# Fitting an antibody to a Burkholderia DUF6566 protein

A surface that mixes charged and oily side chains poses a chemical problem: a binder must cover the hydrophobic parts without leaving buried charges short of partners. This site on a DUF6566 domain-containing protein from Burkholderia is such a surface, with glutamates, aliphatic residues and aromatic rings spread over helix and loops.

Target sequence: MHKRIECHRDVFDGYEIIVESVQPAPGSTWMANVRVRKDGIESPRRYDFATEYETSDEATRAGIEIGRALVQSLRNAQRGID

Starting antibody Fv: VH: QVQLQESGPGLVKPSETLSLTCTVSGFSISRTSLHWVRQAPGKGLEWLGVIGSSGRTYYNTPFTSRLTISVDTSKNQFSLKLSSVTAADTAVYYCARLRALYFDHWGQGTLVTVSS VL: EIVLTQSPDFQSVTPKEKVTITCRASQSILLLLHWYQQKPDQSPKLLIKHSSILESGIPSRFSGSGSGTDFTLTINSLEAEDAATYYCQQHYGKTVTFGQGTKLEIK

The two are predicted to dock like this:
Amino acid sequence: MHKRIECHRDVFDGYEIIVESVQPAPGSTWMANVRVRKDGIESPRRYDFATEYETSDEATRAGIEIGRALVQSLRNAQRGID
Amino acid sequence: QVQLQESGPGLVKPSETLSLTCTVSGFSISRTSLHWVRQAPGKGLEWLGVIGSSGRTYYNTPFTSRLTISVDTSKNQFSLKLSSVTAADTAVYYCARLRALYFDHWGQGTLVTVSS
Amino acid sequence: EIVLTQSPDFQSVTPKEKVTITCRASQSILLLLHWYQQKPDQSPKLLIKHSSILESGIPSRFSGSGSGTDFTLTINSLEAEDAATYYCQQHYGKTVTFGQGTKLEIK
């Protein structure tokens, strides 16, 4: 069994968004695991979303979209807006 | 073009089993998950559950004892069965595809009436 | 389970007015809230994703805002075609939930 993981990084609003696009076995669908990090510390927790994507690129785009929403929410919480 | 189409009997008697299919085109049924959502007349949207391409399911809590969602890749179809129906199960039933935590495609919906 | 509560349930509005609809979540869902428009006898249509991102092809008079538990859909300068029912939706937790809906009618 040969698992594939493609890691993508994006920098958004001072946070690092890390998307792991995972194919659990050859020929299977892709999943997106998303986490955000600032200054070497991950905050918030890693989010695993059980959506199936046909391609790694689709999973990566969805993961970045989710990651950017997470960053904006963390910025709002730090300012006490939430 | 991604398309979803629900089909099945429009009338079901109380205590019987409601059975629907969702036919998909424009994407591989073997490479995606599918959700079922319903809407009682004049009411809001209610999520029923999801099935993955491997056949794994997750159902909304009120439906765990009555709901079965399945997939038949040879027919390019997803199926929903809801047992022991009552008038409260009268609704328009949708199949829908989720991407990035939101639904990007919906079927046209099919009305099922539960009538004594 | 994450409950979404919309306000108001119903609103009668005049064309060209600004309309505001709210959605409140029972716990924080960050920015992971989405809005749909549904016209009579039609399927829901995605309007706004992730609180504030407008879906392609949706008119710019629609906008969204909010994070955590309180979210707002705004229609600037309402048009007659905007008469519909609007739903918020989340999938932050394991289940999907929708708000109960807000119906807009034109005066």

Nothing here is measured in a laboratory; all structures and effects on binding are computed predictions. Each candidate is made from the best design so far, the current lead, and compared with it. Antibody residues are labelled heavy or light, and numbering runs sequentially along each chain.

## Candidate 1

Q: What does glutamate in place of heavy Gly52 do in CDR-H2?

A: The predicted effect is neutral, so the starting design remains the lead. Glycine only grazes target Glu52, whereas glutamate rests against it, and light Lys49 gains contact with target Glu65. Repulsion between the neighbouring glutamates may cancel the added packing.

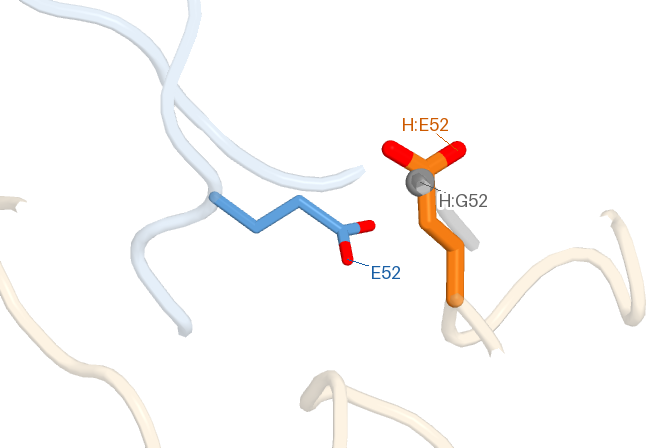
Glutamate (orange) in place of heavy Gly52 (gray), with target Glu52 (blue). Here and below, any dashes link polar atoms that lie close in one sampled model; the text follows the consensus of the predictions, so the two can differ.

## Candidate 2

Q: How does CDR-H3 respond to histidine in place of heavy Leu98 and arginine in place of heavy Tyr102?

A: Together they have little predicted effect, and neither is kept. Histidine hydrogen-bonds to target Thr51, which leucine hardly reaches. Arginine replaces tyrosine's hydrogen bond and packing at target Glu65 with a salt bridge. Heavy Arg31 loses a bond to the target Ser28 backbone, so gains and losses may balance.

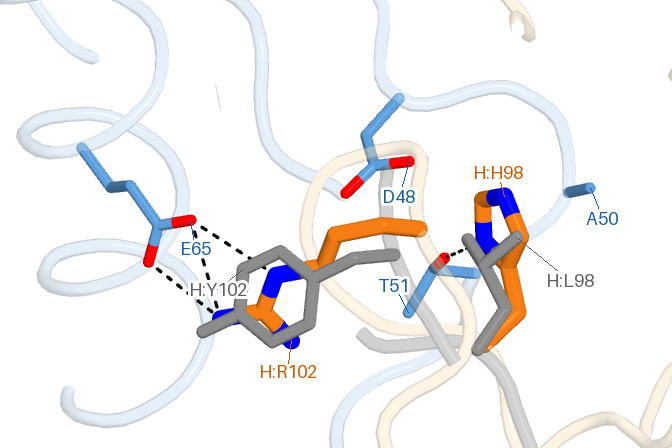
Histidine in place of heavy Leu98 and arginine in place of heavy Tyr102, with target Asp48, Ala50, Thr51 and Glu65.

## Candidate 3

Q: What follows from alanine in place of light Leu31 in CDR-L1?

A: The predicted effect is positive, and this becomes the current lead. Leucine lies against target Ala69, Gln72 and Ser73; alanine keeps only Ala69. Meanwhile, heavy Ser33 gains a hydrogen bond to the target Ala50 backbone. A smaller side chain beside the helix may let the antibody settle better.

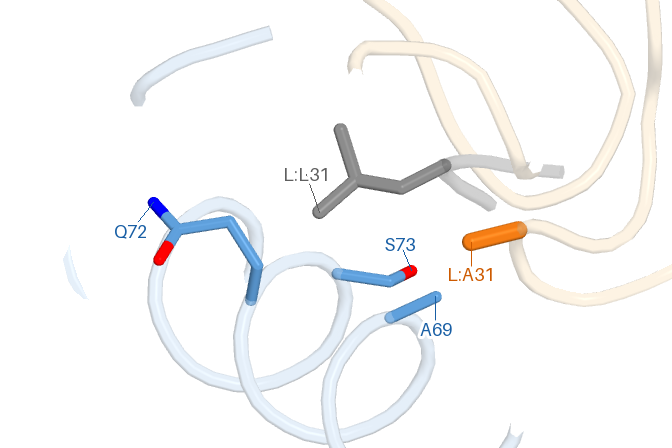
Alanine in place of light Leu31, with target Ala69, Gln72 and Ser73.

## Candidate 4

Q: What about proline in place of heavy Leu101 in CDR-H3, with isoleucine in place of light Leu30 in CDR-L1?

A: This pair has a negative predicted effect and is dropped. Proline gives up leucine's contacts with target Arg46, Asp48 and Ile66, while light position 30 moves from target Leu70 to Tyr47. The antibody shifts, and heavy Arg31 loses hydrogen bonds to the target backbone. Either mutation could be responsible.

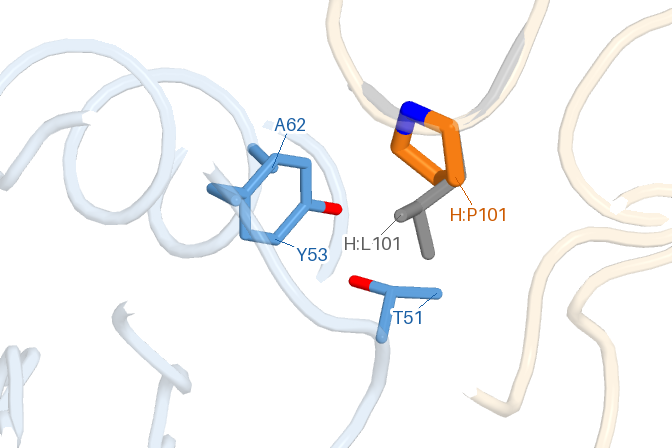
Proline in place of heavy Leu101, with the old binder overlaid on the new pose and target Thr51, Tyr53 and Ala62 drawn.

## Candidate 5

Q: How do phenylalanine in place of heavy Ala100 in CDR-H3 and serine in place of light Ala31 fare?

A: The predicted effect is strongly negative, and the lead stands. In the lead, heavy Ala100 nestles against target Ala62 and Ile66 and bonds through its backbone to target Tyr53, while light Ala31 meets target Ala69. The candidate cannot be placed reliably. Crowding by the ring is plausible, though serine may contribute.

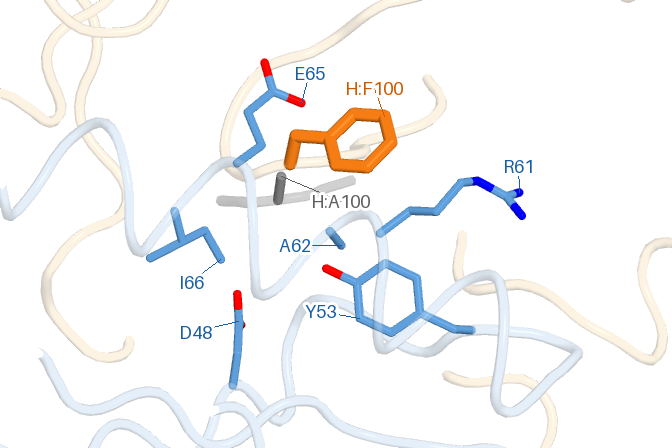
Phenylalanine in place of heavy Ala100, with target Tyr53, Ala62, Glu65 and Ile66.

## Candidate 6

Q: What happens with asparagine in place of heavy Arg31 in CDR-H1 and isoleucine in place of heavy Ala100?

A: A large negative effect is predicted, so both are discarded. No dependable binding arrangement emerges. Asparagine may be too short to reproduce arginine's bonds to the backbone of target Gly27 and Glu54, or branched isoleucine may overfill alanine's space against the helix.

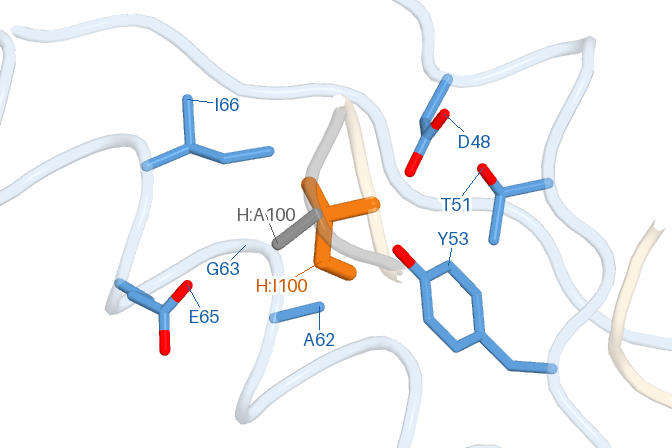
Isoleucine in place of heavy Ala100, overlaid on the earlier pose, with target Tyr53, Ala62, Glu65 and Ile66.

## Candidate 7

Q: What does glycine in place of light His50 do in CDR-L2?

A: Its predicted effect is negative, and histidine stays. Histidine hydrogen-bonds to target Glu65 and lies against it and Ala69; glycine merely skims target Ala69 and Gln72. Heavy Arg99 also loses its salt bridge to target Glu58 and its bond to the target Glu52 backbone, suggesting that histidine steadies the wider interface.

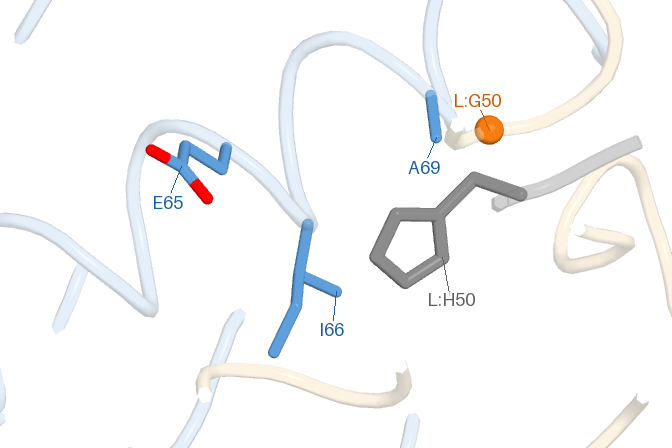
Glycine in place of light His50, with target Glu65, Ile66 and Ala69.

## Candidate 8

Q: How does tyrosine in place of heavy Thr32 in CDR-H1 fare?

A: The predicted effect is sharply negative, and the mutation is dropped. Threonine only brushes target Thr29 and Glu52, yet with tyrosine the antibody has no trustworthy placement. A lightly contacting position may still lack room for a ring.

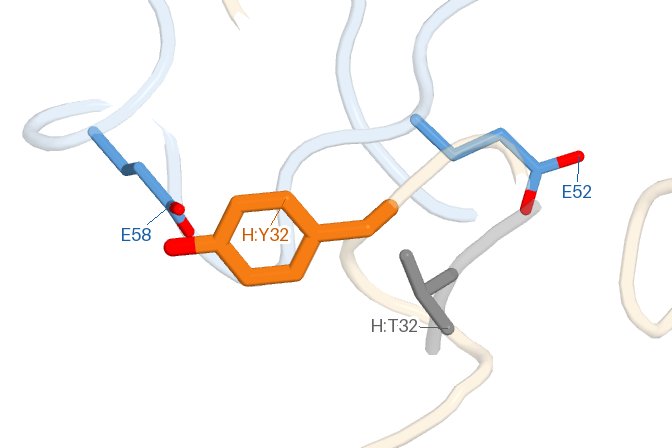
Tyrosine in place of heavy Thr32, overlaid on the earlier pose, with target Glu52 and Glu58.

## Candidate 9

Q: What comes of tyrosine in place of heavy Leu101?

A: The prediction is essentially unchanged, so leucine stays. Tyrosine retains contact with target Asp48 and Ile66 but not Arg46, and heavy Ala100 loses its packing against target Ala62. This position seems to accommodate a ring without benefiting from it.

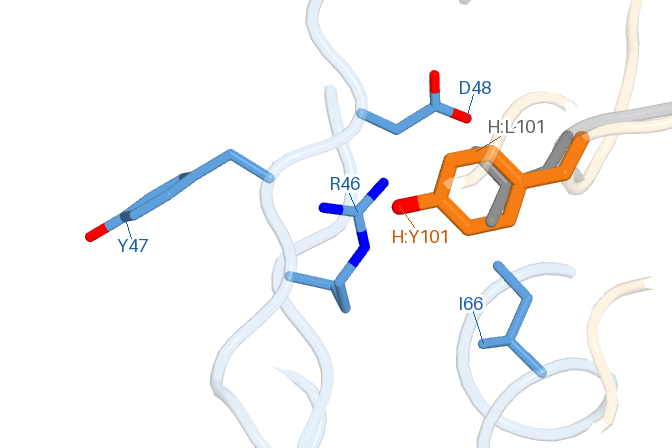
Tyrosine in place of heavy Leu101, with target Arg46, Tyr47, Asp48 and Ile66.

## Candidate 10

Q: What does alanine in place of light Lys49, a framework residue, do?

A: Its predicted effect is neutral, and the lead is unchanged. The salt bridge to target Glu65 disappears, but heavy Ala100 now meets that glutamate and the heavy Ser28 backbone bonds to target Glu54. These gains may compensate, or the bridge may contribute little.

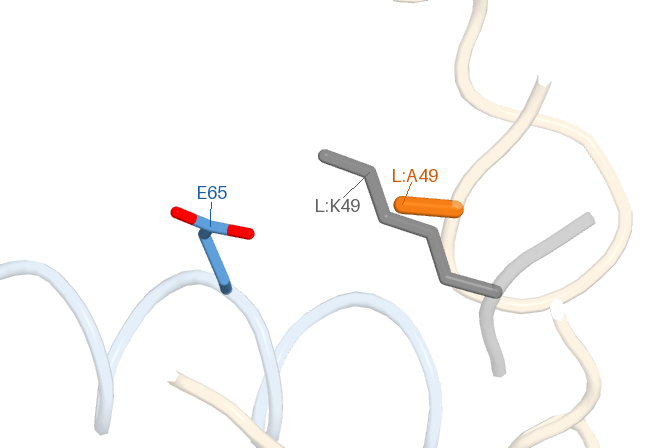
Alanine in place of light Lys49, with target Glu65.

## Candidate 11

Q: What about alanine in place of heavy Ser33 in CDR-H1, with asparagine in place of light Ser52 in CDR-L2?

A: The predicted effect is negligible, and neither is kept. Alanine loses serine's hydrogen bond to the target Ala50 backbone and most contact with target Glu52. Asparagine bonds to target Gln72, which the shorter serine scarcely reaches, so one bond may offset the other.

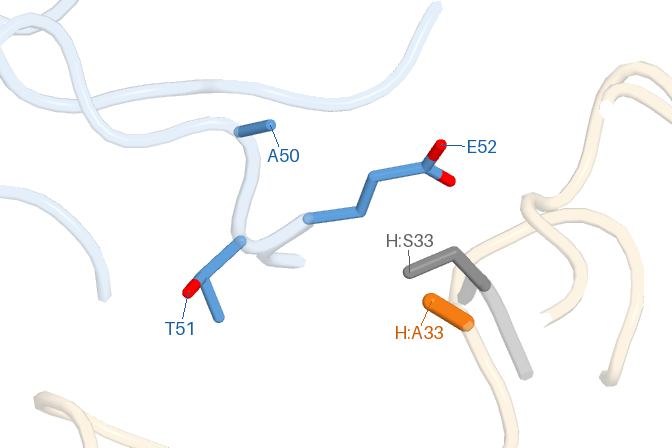
Alanine in place of heavy Ser33, with target Ala50, Thr51 and Glu52.

## Candidate 12

Q: How does CDR-L3 respond to aspartate in place of light Gly93 and arginine in place of light Lys94?

A: A positive effect is predicted, and both join the current lead. Neither old residue contacts the target consistently. Aspartate now grazes target Arg46, and arginine rests on target Phe49. Opposite charges attract, and arginine's flat end suits aromatic rings, so either mutation could help.

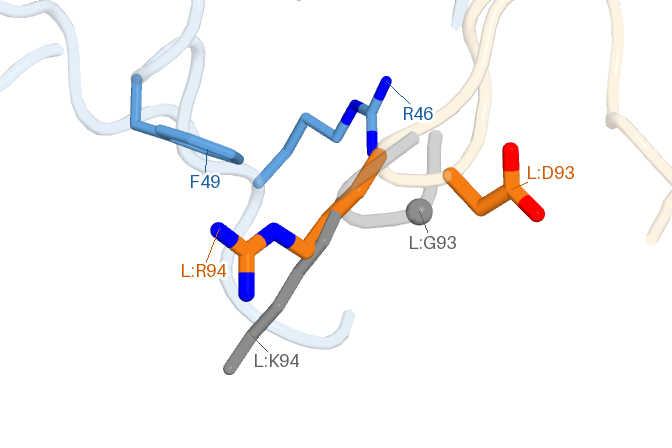
Aspartate in place of light Gly93 and arginine in place of light Lys94, with target Arg46 and Phe49.

## Candidate 13

Q: What follows from lysine in place of heavy Ser33?

A: Here the predicted effect is negative, so serine stays. Lysine keeps the bond to the target Ala50 backbone and adds packing against target Glu52, while contacts with target Tyr47 and Phe49 appear elsewhere. However, heavy Leu101 and light His91 lose their hold on target Arg46, and heavy Arg99 leaves target Thr51. Those losses may outweigh the gains.

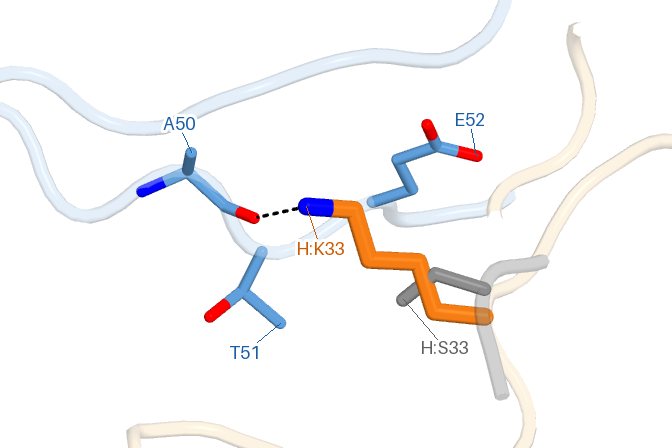
Lysine in place of heavy Ser33, with target Ala50, Thr51 and Glu52.

## Candidate 14

Q: What does tryptophan in place of heavy Leu98 do?

A: It has a strongly negative predicted effect and is discarded. Leucine hardly meets the target, whereas tryptophan hydrogen-bonds to target Asp48 and Thr51 and presses against Ala50 and Thr51. But heavy Arg31, Arg99 and Ala100 lose contacts with target Gly27, Thr51 and Tyr53, respectively. The large ring may displace more valuable interactions.

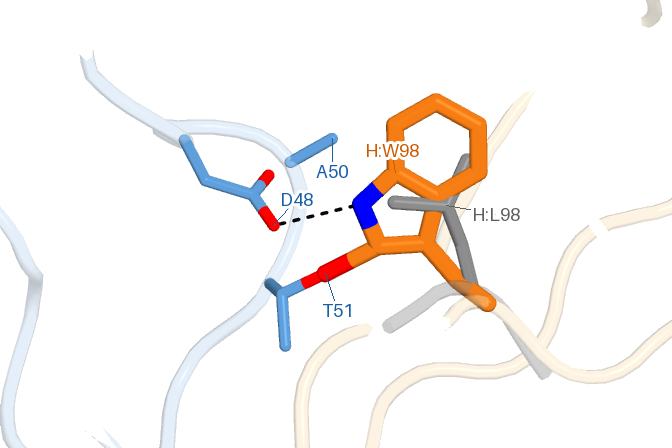
Tryptophan in place of heavy Leu98, with target Asp48, Ala50 and Thr51.

## Candidate 15

Q: How do alanine in place of heavy Gly52 and asparagine in place of light Ser52 fare?

A: Their predicted effect is neutral, leaving the lead as it is. Alanine, like glycine, only brushes target Glu52. Asparagine again bonds to target Gln72, while light Lys49 loses its salt bridge to target Glu65.

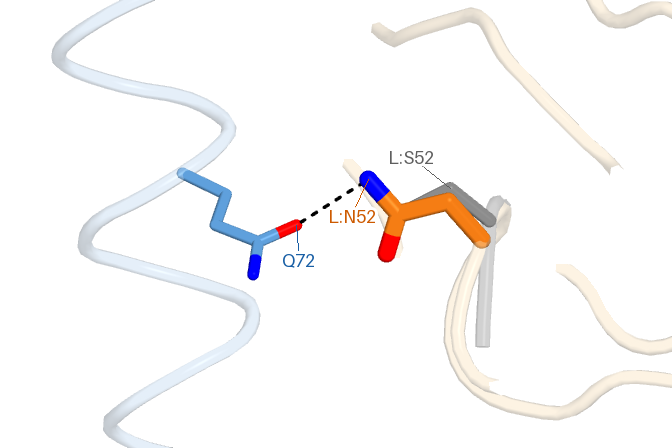
Asparagine in place of light Ser52, with target Gln72.

## Candidate 16

Q: What happens with phenylalanine in place of heavy Leu101 and aspartate in place of light Ser52?

A: The predicted effect is strongly negative, and neither is kept. Phenylalanine holds target Ile66 but loses Arg46, and aspartate bonds to target Gln72. Heavy Arg99 loses packing against target Thr51 and Tyr53 and nears the like-charged target Arg61, while heavy Arg31 loses its bond to target Gly27. Since tyrosine is tolerated at heavy position 101, ring size alone is an unlikely explanation.

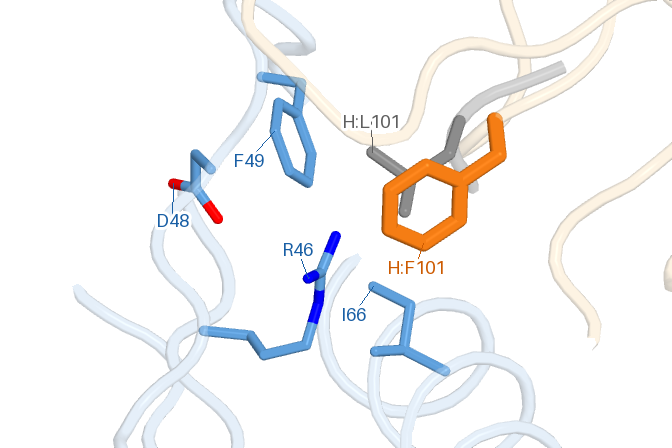
Phenylalanine in place of heavy Leu101, with target Arg46, Asp48, Phe49 and Ile66.

## Candidate 17

Q: What about phenylalanine in place of light Leu32 in CDR-L1, with asparagine in place of light Ser52?

A: The pair's predicted effect is positive, and both enter the current lead. Leucine meets only target Leu70; phenylalanine spans target Tyr47, Ile66, Ala69 and Leu70, although some packing is lost elsewhere. Asparagine bonds to target Gln72. Covering the hydrophobic patch is a plausible explanation, since earlier pairs containing this asparagine are neutral, but neither mutation is tested alone.

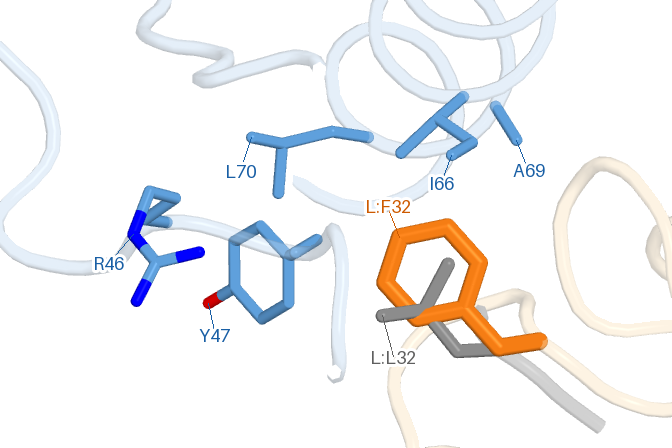
Phenylalanine in place of light Leu32, with target Arg46, Tyr47, Ile66, Ala69 and Leu70.

## Candidate 18

Q: What does valine in place of light Ile53 do in CDR-L2?

A: The predicted effect is positive, and the mutation is kept. Neither side chain makes a lasting contact with the target, so the contacts do not explain the gain.

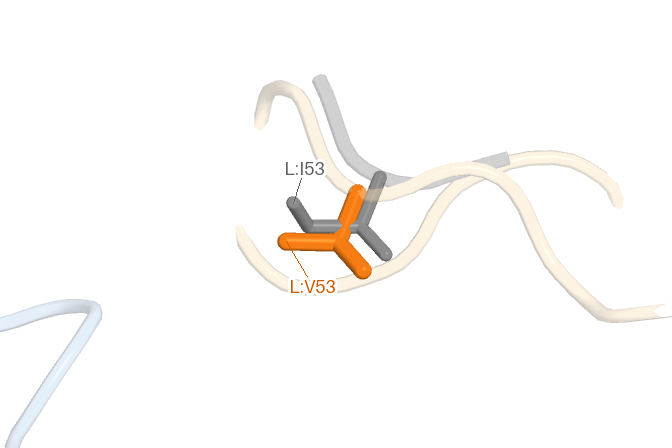
Valine in place of light Ile53, with no target residue near enough to draw.

## What the predictions favor

Candidate 18 is the best design overall, with a confidently modelled interface and a large positive predicted effect relative to the start. Its mutations are all in the light chain: Ala31, Phe32, Asn52, Val53, Asp93 and Arg94.

Final sequence: VH: QVQLQESGPGLVKPSETLSLTCTVSGFSISRTSLHWVRQAPGKGLEWLGVIGSSGRTYYNTPFTSRLTISVDTSKNQFSLKLSSVTAADTAVYYCARLRALYFDHWGQGTLVTVSS VL: EIVLTQSPDFQSVTPKEKVTITCRASQSILAFLHWYQQKPDQSPKLLIKHSNVLESGIPSRFSGSGSGTDFTLTINSLEAEDAATYYCQQHYDRTVTFGQGTKLEIK

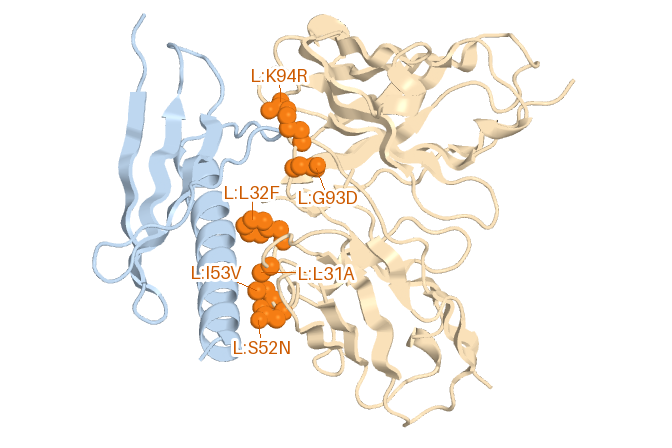
The final complex, with the target pale blue, the binder pale orange and side chains that differ from the start as orange spheres.

Along the target's loops, the predictions favor polar partners from the heavy chain. Heavy Arg31 bonds to the backbone of target Gly27, Ser28 and Glu54, while heavy Ser33 and Ser53 bond to target Ala50 and Glu52, respectively. Heavy Arg99 links the target Glu52 backbone to a salt bridge with target Glu58. Target Arg46 bonds to the backbone of light His91 and Tyr92.

Along the helix, they favor nonpolar side chains of fitting size: small alanines at heavy 100 and light 31, leucine or tyrosine at heavy 101, and an aromatic ring at light 32 over target Ile66, Ala69 and Leu70. Light His50 is worth keeping beside target Ala69. Heavy Tyr102 and light Lys49 partner target Glu65, though the lysine appears dispensable.

The predictions disfavor tyrosine at heavy 32, lysine at heavy 33, tryptophan at heavy 98 and glycine at light 50. Paired mutations also suggest avoiding bulk at heavy 100 and taking care before replacing heavy Arg31. Above all, they favor covering the helix's hydrophobic patch while preserving the hydrogen bonds along the loops.